# Editing an antibody against a Nocardia beta-sandwich protein

The target is the LtfC/p132/Gp6 beta-sandwich domain-containing protein from Nocardia, possibly just one domain of it.

Target sequence: MSDDIGNGPRYRAIILSAAAGFVHHIKPRTTPFPEGLEARIELWDSTLTTLLDTWDATSISTGLVAWGIVPATTNTIPENSRYRMYLTYPTAPALPYLWAHGQVVRQQ

Starting antibody Fv, each chain numbered sequentially: VH: EVKLQESGGGLVQPGGSMKLSCVASGFDFEYQAMSWVRQSPEKGLEWVAEIKQKSRGYATHYAESVKGKFIISRDDSKSRLYLQMNSLRAEDTGIYYCVLERRSSFLEFYWGQGTSVTVSS VL: DIQLTQSPAFMAASPGEKVTITCSVSSSVRRSYLHWYQQKSETSPKPWIYGASNLASGVPVRFSGSGSGTSYSLTISSMEAEDAATYYCQQSYRSPYTFGGGTKLEIK

Structure prediction before any mutation:
Amino acid sequence: MSDDIGNGPRYRAIILSAAAGFVHHIKPRTTPFPEGLEARIELWDSTLTTLLDTWDATSISTGLVAWGIVPATTNTIPENSRYRMYLTYPTAPALPYLWAHGQVVRQQ
Amino acid sequence: EVKLQESGGGLVQPGGSMKLSCVASGFDFEYQAMSWVRQSPEKGLEWVAEIKQKSRGYATHYAESVKGKFIISRDDSKSRLYLQMNSLRAEDTGIYYCVLERRSSFLEFYWGQGTSVTVSS
Amino acid sequence: DIQLTQSPAFMAASPGEKVTITCSVSSSVRRSYLHWYQQKSETSPKPWIYGASNLASGVPVRFSGSGSGTSYSLTISSMEAEDAATYYCQQSYRSPYTFGGGTKLEIK
């Protein structure tokens, strides 16, 4: 599987419910994540004009990036909000890469 | 452009009270956590208090040195941040800054110019 | 609380000299939460380096930042007179956010 620079980021919905938080992880495609990588999910309003919140990855390793965001935090994000998941590579200057984006869909 | 402007500093006697204000513009104030940071010759820079935005329940955090005597608050309709300082002592003397942490793919901090507080008899 | 210890507290450097300032952190923090400020007399601290290694806007390229975990540094490749200032490190990894004690850098 090729991971060409300039490939579009993944478009995927984040599914949220009031009963559960957000638990998610990602793995590198071919090359391990570098030491010093950072990862954040930006939560925007439906028009991408107001940044509502930013969810920091709760753990980062060369083989895994994971989020564990509690319901009290995830419940503040309205349906049809937009998210942008960034991996920021530890170059000089640091290089933000858009890993995934999409809408927030609420079930329940 | 982010702008933060503090006011309300001045001279106060020990045991007195003072309320600082910060007017904010150039960003969506209601969605951002805000902080007060102070600087003095004895203690250097110290993060004094933080108040989260409405979506985080306006949760507050205080430095141990001011817990129980300072109260951070905000008025989202006026884009204003406040610090009520009570039972002031000489150790509270310093320059007080209004600070924004803009959290995006990067973490960026914006500072006001500061307002001077002097606690002296 | 996470304590930051800067070394040296004071130093002087001649024009053209390489300068290195260190920040030791009492427990490991992630790079994106370690920042540097420059402060000159009568002014507020200016963001200088954010996320350990990213230069703030307008910062000369002779400045660089590096480090991870518990050890971070700010380097000036060639000292200039305008670089005389006090430099602070700061962590925003865990509340309460904390600062180093500062390094006063003078031109010789």

All structures and binding effects described here are predicted by computation, not measured.

## Trial 1

Q: Heavy-chain S104, in CDR-H3, only grazes target R40, E42, L51 and T54. What does S104A do?

A: Predicted affinity is essentially unchanged. Alanine also makes only light contact, so the hydroxyl seems dispensable. The starting design remains the baseline.

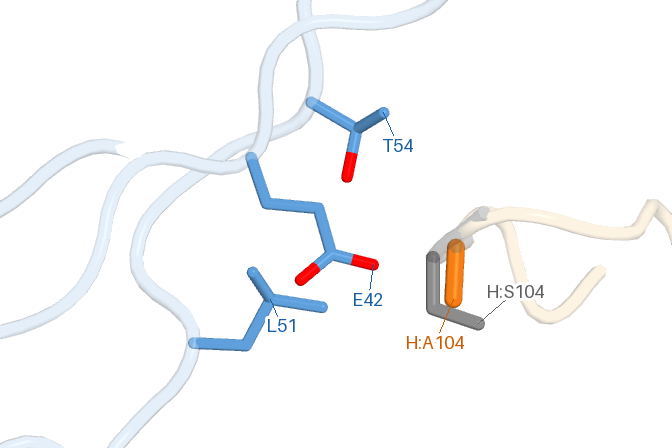
Heavy-chain S104A with target E42, L51 and T54; close-ups show the old side chain in gray, the new in orange and target residues in blue. These views use one predicted model apiece and draw its polar contacts as dashes; a bond that most other predictions lack is treated as absent in the text.

## Trial 2

Q: Heavy-chain L107, in CDR-H3, rests against target R40. How does the aromatic edit L107F fare?

A: The calculation is indifferent, and leucine stays. Phenylalanine also lies against R40, but hydrogen bonds from heavy-chain S105 to target R40 and light-chain S32 to target E38 disappear, perhaps offsetting any benefit.

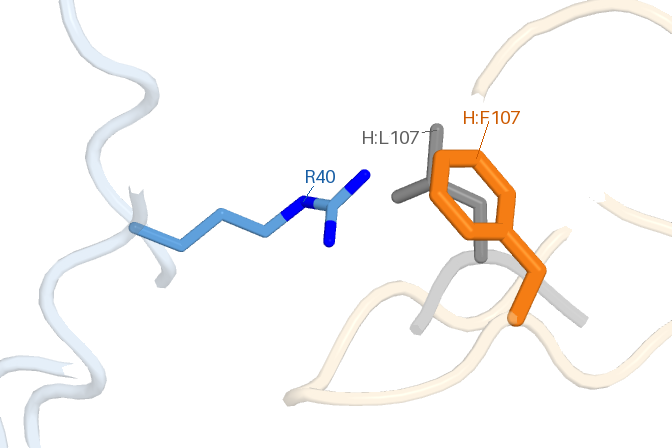
Heavy-chain L107F with target R40.

## Trial 3

Q: Heavy-chain K52, in CDR-H2, has no lasting contact with the target. What follows from reversing its charge with K52E?

A: The modelled interface holds steady, and the edit is dropped. Glutamate finds no partner either, so charge here probably matters little.

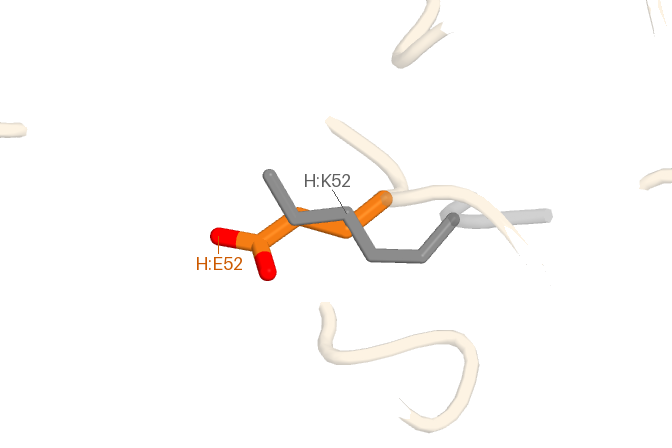
Heavy-chain K52E, with no target residue near enough to draw.

## Trial 4

Q: Heavy-chain S55, in CDR-H2, touches target T76. In CDR-L1, light-chain S32 hydrogen-bonds to target E38 and R40, and light-chain Y33 to target D56. What happens with heavy-chain S55P plus light-chain S32P and Y33N?

A: Predicted affinity falls sharply, and the baseline stands. No reliable binding arrangement emerges. Prolines may distort the loops and asparagine may not reach D56, but no single edit can be blamed.

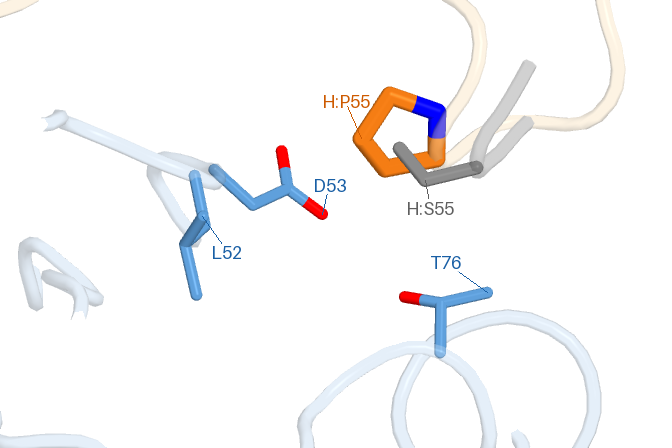
Heavy-chain S55P with target L52, D53 and T76.

## Trial 5

Q: Light-chain S32 sits against target E38, hydrogen-bonding to it and to R40. What about S32L alone?

A: The edit is disfavored by the calculation and discarded. The antibody's placement becomes uncertain. Leucine lacks the hydroxyl and probably crowds these charged residues.

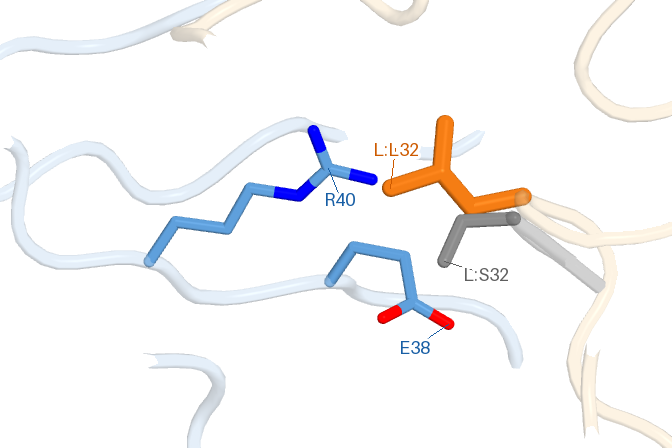
Light-chain S32L with target E38 and R40.

## Trial 6

Q: Heavy-chain S105, in CDR-H3, makes backbone hydrogen bonds to target R40 and E42 and leans on Y86. What does S105V bring?

A: The modelled interface improves, and S105V enters the baseline. The contact partners are unchanged. Valine plausibly covers the Y86 ring better, and its branched shape suits an extended backbone beside a target strand.

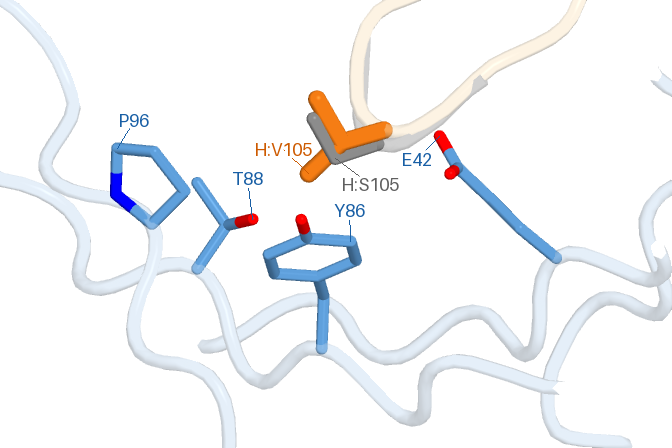
Heavy-chain S105V with target E42, Y86, T88 and P96.

## Trial 7

Q: Heavy-chain S55 touches target T76. Light-chain R30, in CDR-L1, forms a salt bridge with target E38, and light-chain N54, in CDR-L2, hydrogen-bonds to the target's A94 backbone. How do heavy-chain S55Y and light-chain R30F and N54L fare together?

A: They are expected to reduce affinity greatly, and none is kept. The model cannot settle on a placement. Losing the salt bridge and hydrogen bond could explain this, as could tyrosine's bulk.

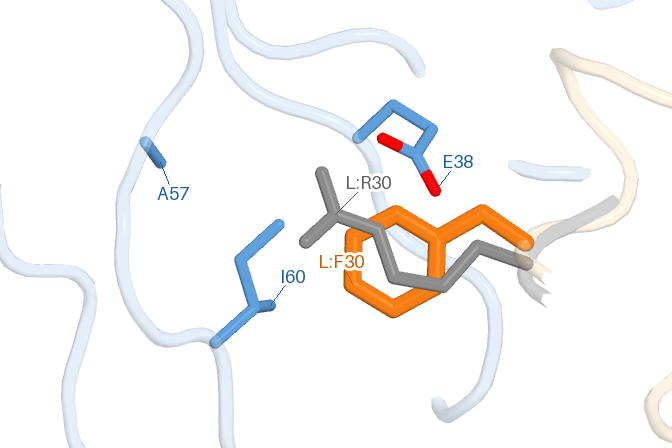
Light-chain R30F, with the variant laid onto the earlier design's pose, beside target E38, A57 and I60.

## Trial 8

Q: Heavy-chain V105 lies against target Y86, with backbone hydrogen bonds to R40 and E42. What is the effect of V105A?

A: Predicted affinity falls, so valine stays. Alanine keeps those contacts and adds a backbone hydrogen bond to target T88, with extra packing elsewhere, so the contacts alone do not explain the loss. Since valine beats both serine and alanine, its greater nonpolar volume probably matters.

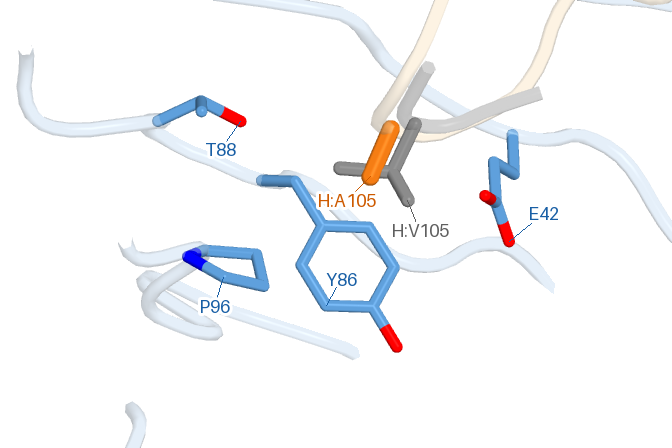
Heavy-chain V105A with target E42, Y86, T88 and P96.

## Trial 9

Q: Light-chain N54 hydrogen-bonds to the backbone of target A94. What does N54F do by itself?

A: The modelled interface deteriorates, and asparagine is retained. Phenylalanine settles against target P90 and A94, and heavy-chain Q53 gains a hydrogen bond to target D53. These apparently fail to repay the lost bond to the loop backbone.

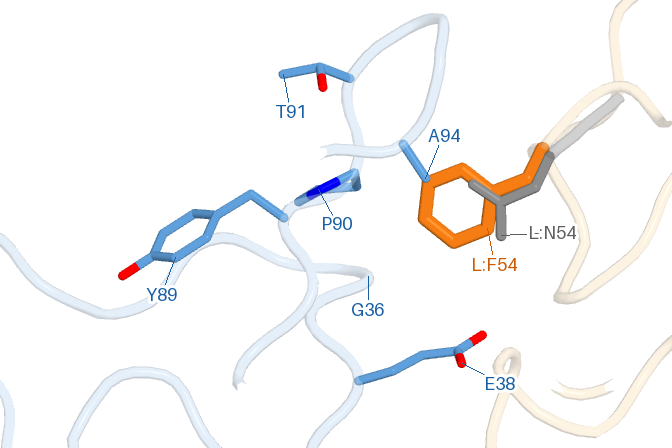
Light-chain N54F, with the old binder laid onto the new pose, near target Y89, P90, T91 and A94.

## Trial 10

Q: Heavy-chain S104 still just brushes target R40, E42, L51 and T54. How does S104D compare?

A: It is strongly disfavored by the calculation and is dropped. Aspartate makes no salt bridge with R40, and light-chain S32 loses its hydrogen bonds to target E38 and R40. As alanine was tolerated, the likely problem is negative charge near target E42.

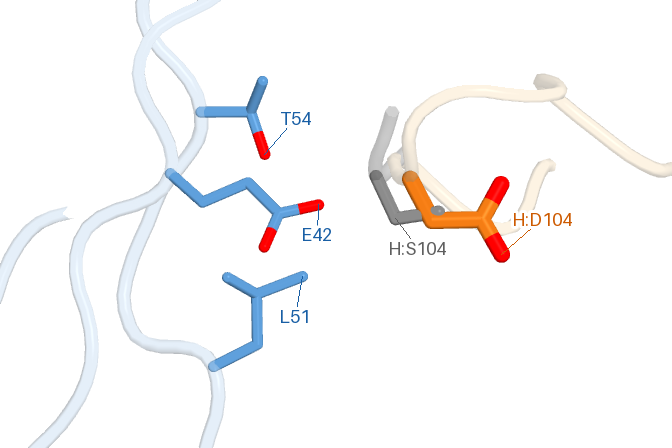
Heavy-chain S104D with target E42, L51 and T54.

## Trial 11

Q: In the baseline, light-chain Y33 hydrogen-bonds to target R40 and D56. What comes of Y33L?

A: This edit is expected to reduce affinity, so tyrosine remains. Leucine scarcely reaches R40, and heavy-chain V105 loses its backbone bond to that residue. The site seems to need tyrosine's reach and hydroxyl.

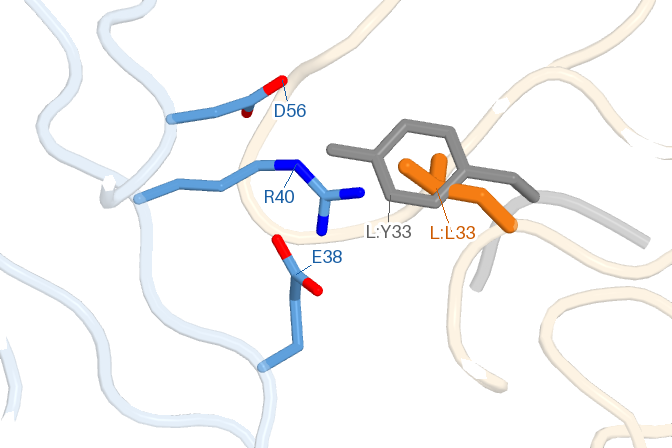
Light-chain Y33L with target E38, R40 and D56.

## Trial 12

Q: Heavy-chain Y31, in CDR-H1, lies against target T50 and L52. What happens with Y31I?

A: Predicted affinity falls steeply, and the baseline is unchanged. No dependable complex is modelled. Isoleucine is hydrophobic, but probably cannot cover this patch as a broad ring does.

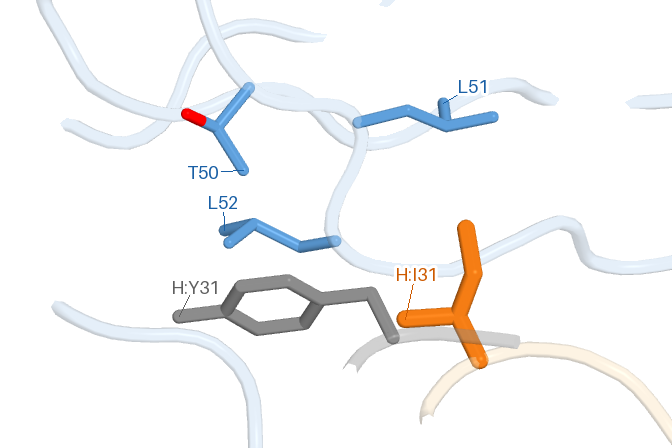
Heavy-chain Y31I with target T50, L51 and L52.

## Trial 13

Q: Light-chain S53, in CDR-L2, makes only glancing contact with target T91. What does S53V change?

A: Predicted affinity rises, and S53V joins the baseline. Valine nestles against target A92 and P93, whose nonpolar side chains likely suit it. Light-chain R31 now touches target P90 and hydrogen-bonds to its backbone, while heavy-chain S55 gains a hydrogen bond to target D53.

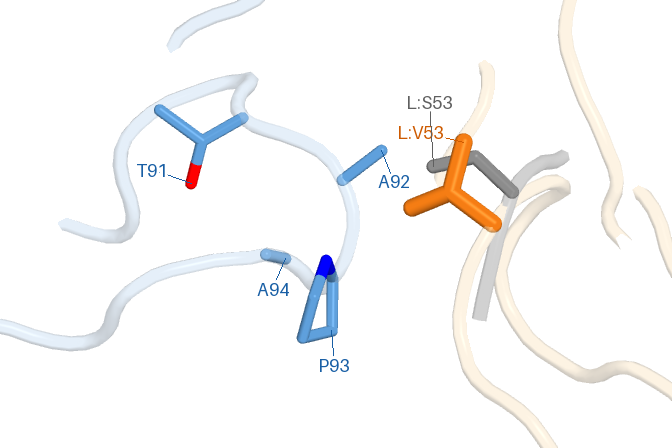
Light-chain S53V with target T91, A92, P93 and A94.

## Trial 14

Q: Heavy-chain S55 contacts target D53 and T76, and heavy-chain V105 contacts target R40, E42 and Y86. Light-chain R31, in CDR-L1, hydrogen-bonds to the backbone of target P90 and T91. What about heavy-chain S55F and V105Y with light-chain R31L?

A: The modelled interface deteriorates severely, and all are discarded. The binding arrangement is unresolved. Tyrosine may overfill the space beside Y86, and the other edits remove hydrogen-bonding groups, but their shares cannot be separated.

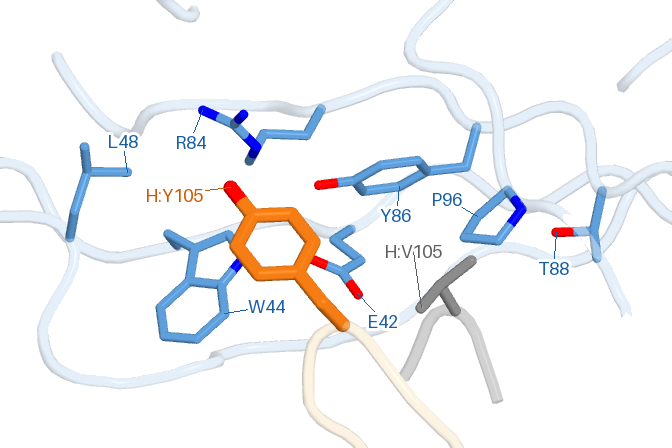
Heavy-chain V105Y, with the variant laid onto the earlier design's pose, near target E42, W44, Y86, T88 and P96.

## Trial 15

Q: In CDR-H3, heavy-chain R102 grazes target L51, S104 brushes target R40, E42, L51 and T54, and L107 rests on target R40. How do R102Y, S104A and L107T fare together?

A: The combination is favored by the calculation and becomes the baseline. Y102 packs against L51, A104 makes a backbone hydrogen bond to R40, and T107 also hydrogen-bonds to R40. Heavy-chain F106 gains contact with target T88 and A94, while heavy-chain V105 and light-chain Y33 lose their bonds to R40.

A ring beside leucine and a hydroxyl beside arginine are both plausible gains. S104A was neutral alone in the starting design, and neither other edit was isolated, so the credit belongs to the set.

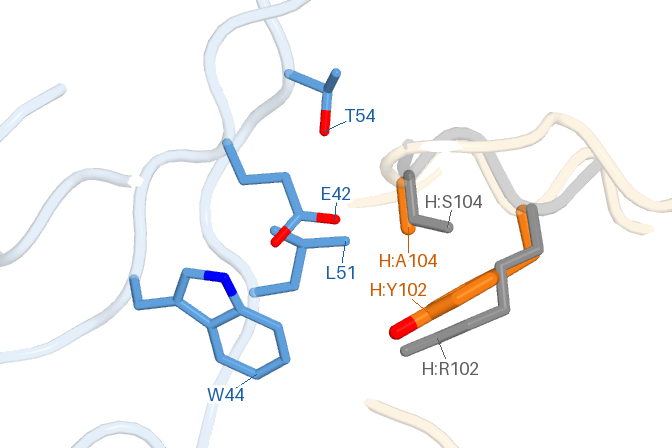
Heavy-chain S104A and R102Y with target E42, W44, L51 and T54.

## Trial 16

Q: Light-chain R31 leans on target P90 and hydrogen-bonds to the backbone of P90 and T91. What does R31M do?

A: Predicted affinity stays about level, and arginine is kept. Methionine only skims P90, suggesting that those hydrogen bonds add little overall, perhaps because water competes for them.

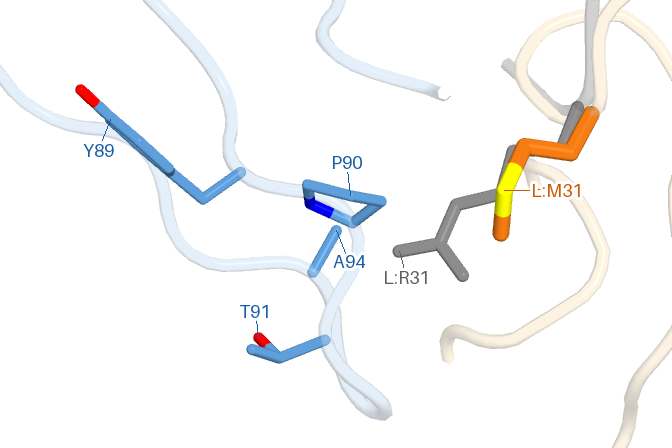
Light-chain R31M with target Y89, P90, T91 and A94.

## What this target wants

The best design comes from trial 15 and carries heavy-chain R102Y, S104A, S105V and L107T with light-chain S53V. Its modelled interface is confidently placed, and its predicted affinity is far above that of the start.

Final sequence: VH: EVKLQESGGGLVQPGGSMKLSCVASGFDFEYQAMSWVRQSPEKGLEWVAEIKQKSRGYATHYAESVKGKFIISRDDSKSRLYLQMNSLRAEDTGIYYCVLEYRAVFTEFYWGQGTSVTVSS VL: DIQLTQSPAFMAASPGEKVTITCSVSSSVRRSYLHWYQQKSETSPKPWIYGAVNLASGVPVRFSGSGSGTSYSLTISSMEAEDAATYYCQQSYRSPYTFGGGTKLEIK

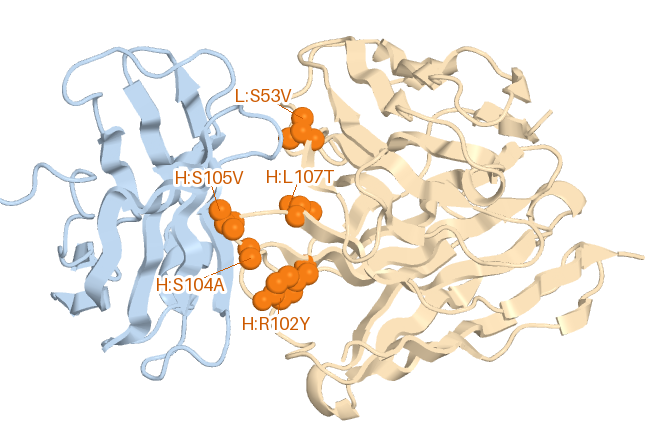
The final complex, with the target in pale blue, the binder in pale orange and side chains that differ from the start as orange spheres.

The predictions favor a CDR-H3 that makes backbone hydrogen bonds to the target strand bearing R40 and E42. Heavy-chain 104 suits a small neutral residue and 105 a compact hydrophobe against target Y86, while tyrosine at 102 and threonine at 107 are favored as part of a set. Packing also comes from an aromatic ring at heavy-chain 31, over target T50 and L52, and valine at light-chain 53, beside target A92 and P93.

Polar partners are preferred at light-chain S32 near target E38, Y33 facing target D56, and N54 facing the target's A94 backbone. Salt bridges from light-chain R30, heavy-chain R56 and heavy-chain R103 to target E38, D53 and D56, respectively, persist, though none was tested alone.

The calculations argue against aspartate at heavy-chain 104, shrinking heavy-chain V105, losing the heavy-chain Y31 ring, and nonpolar replacements for light-chain S32, Y33 or N54.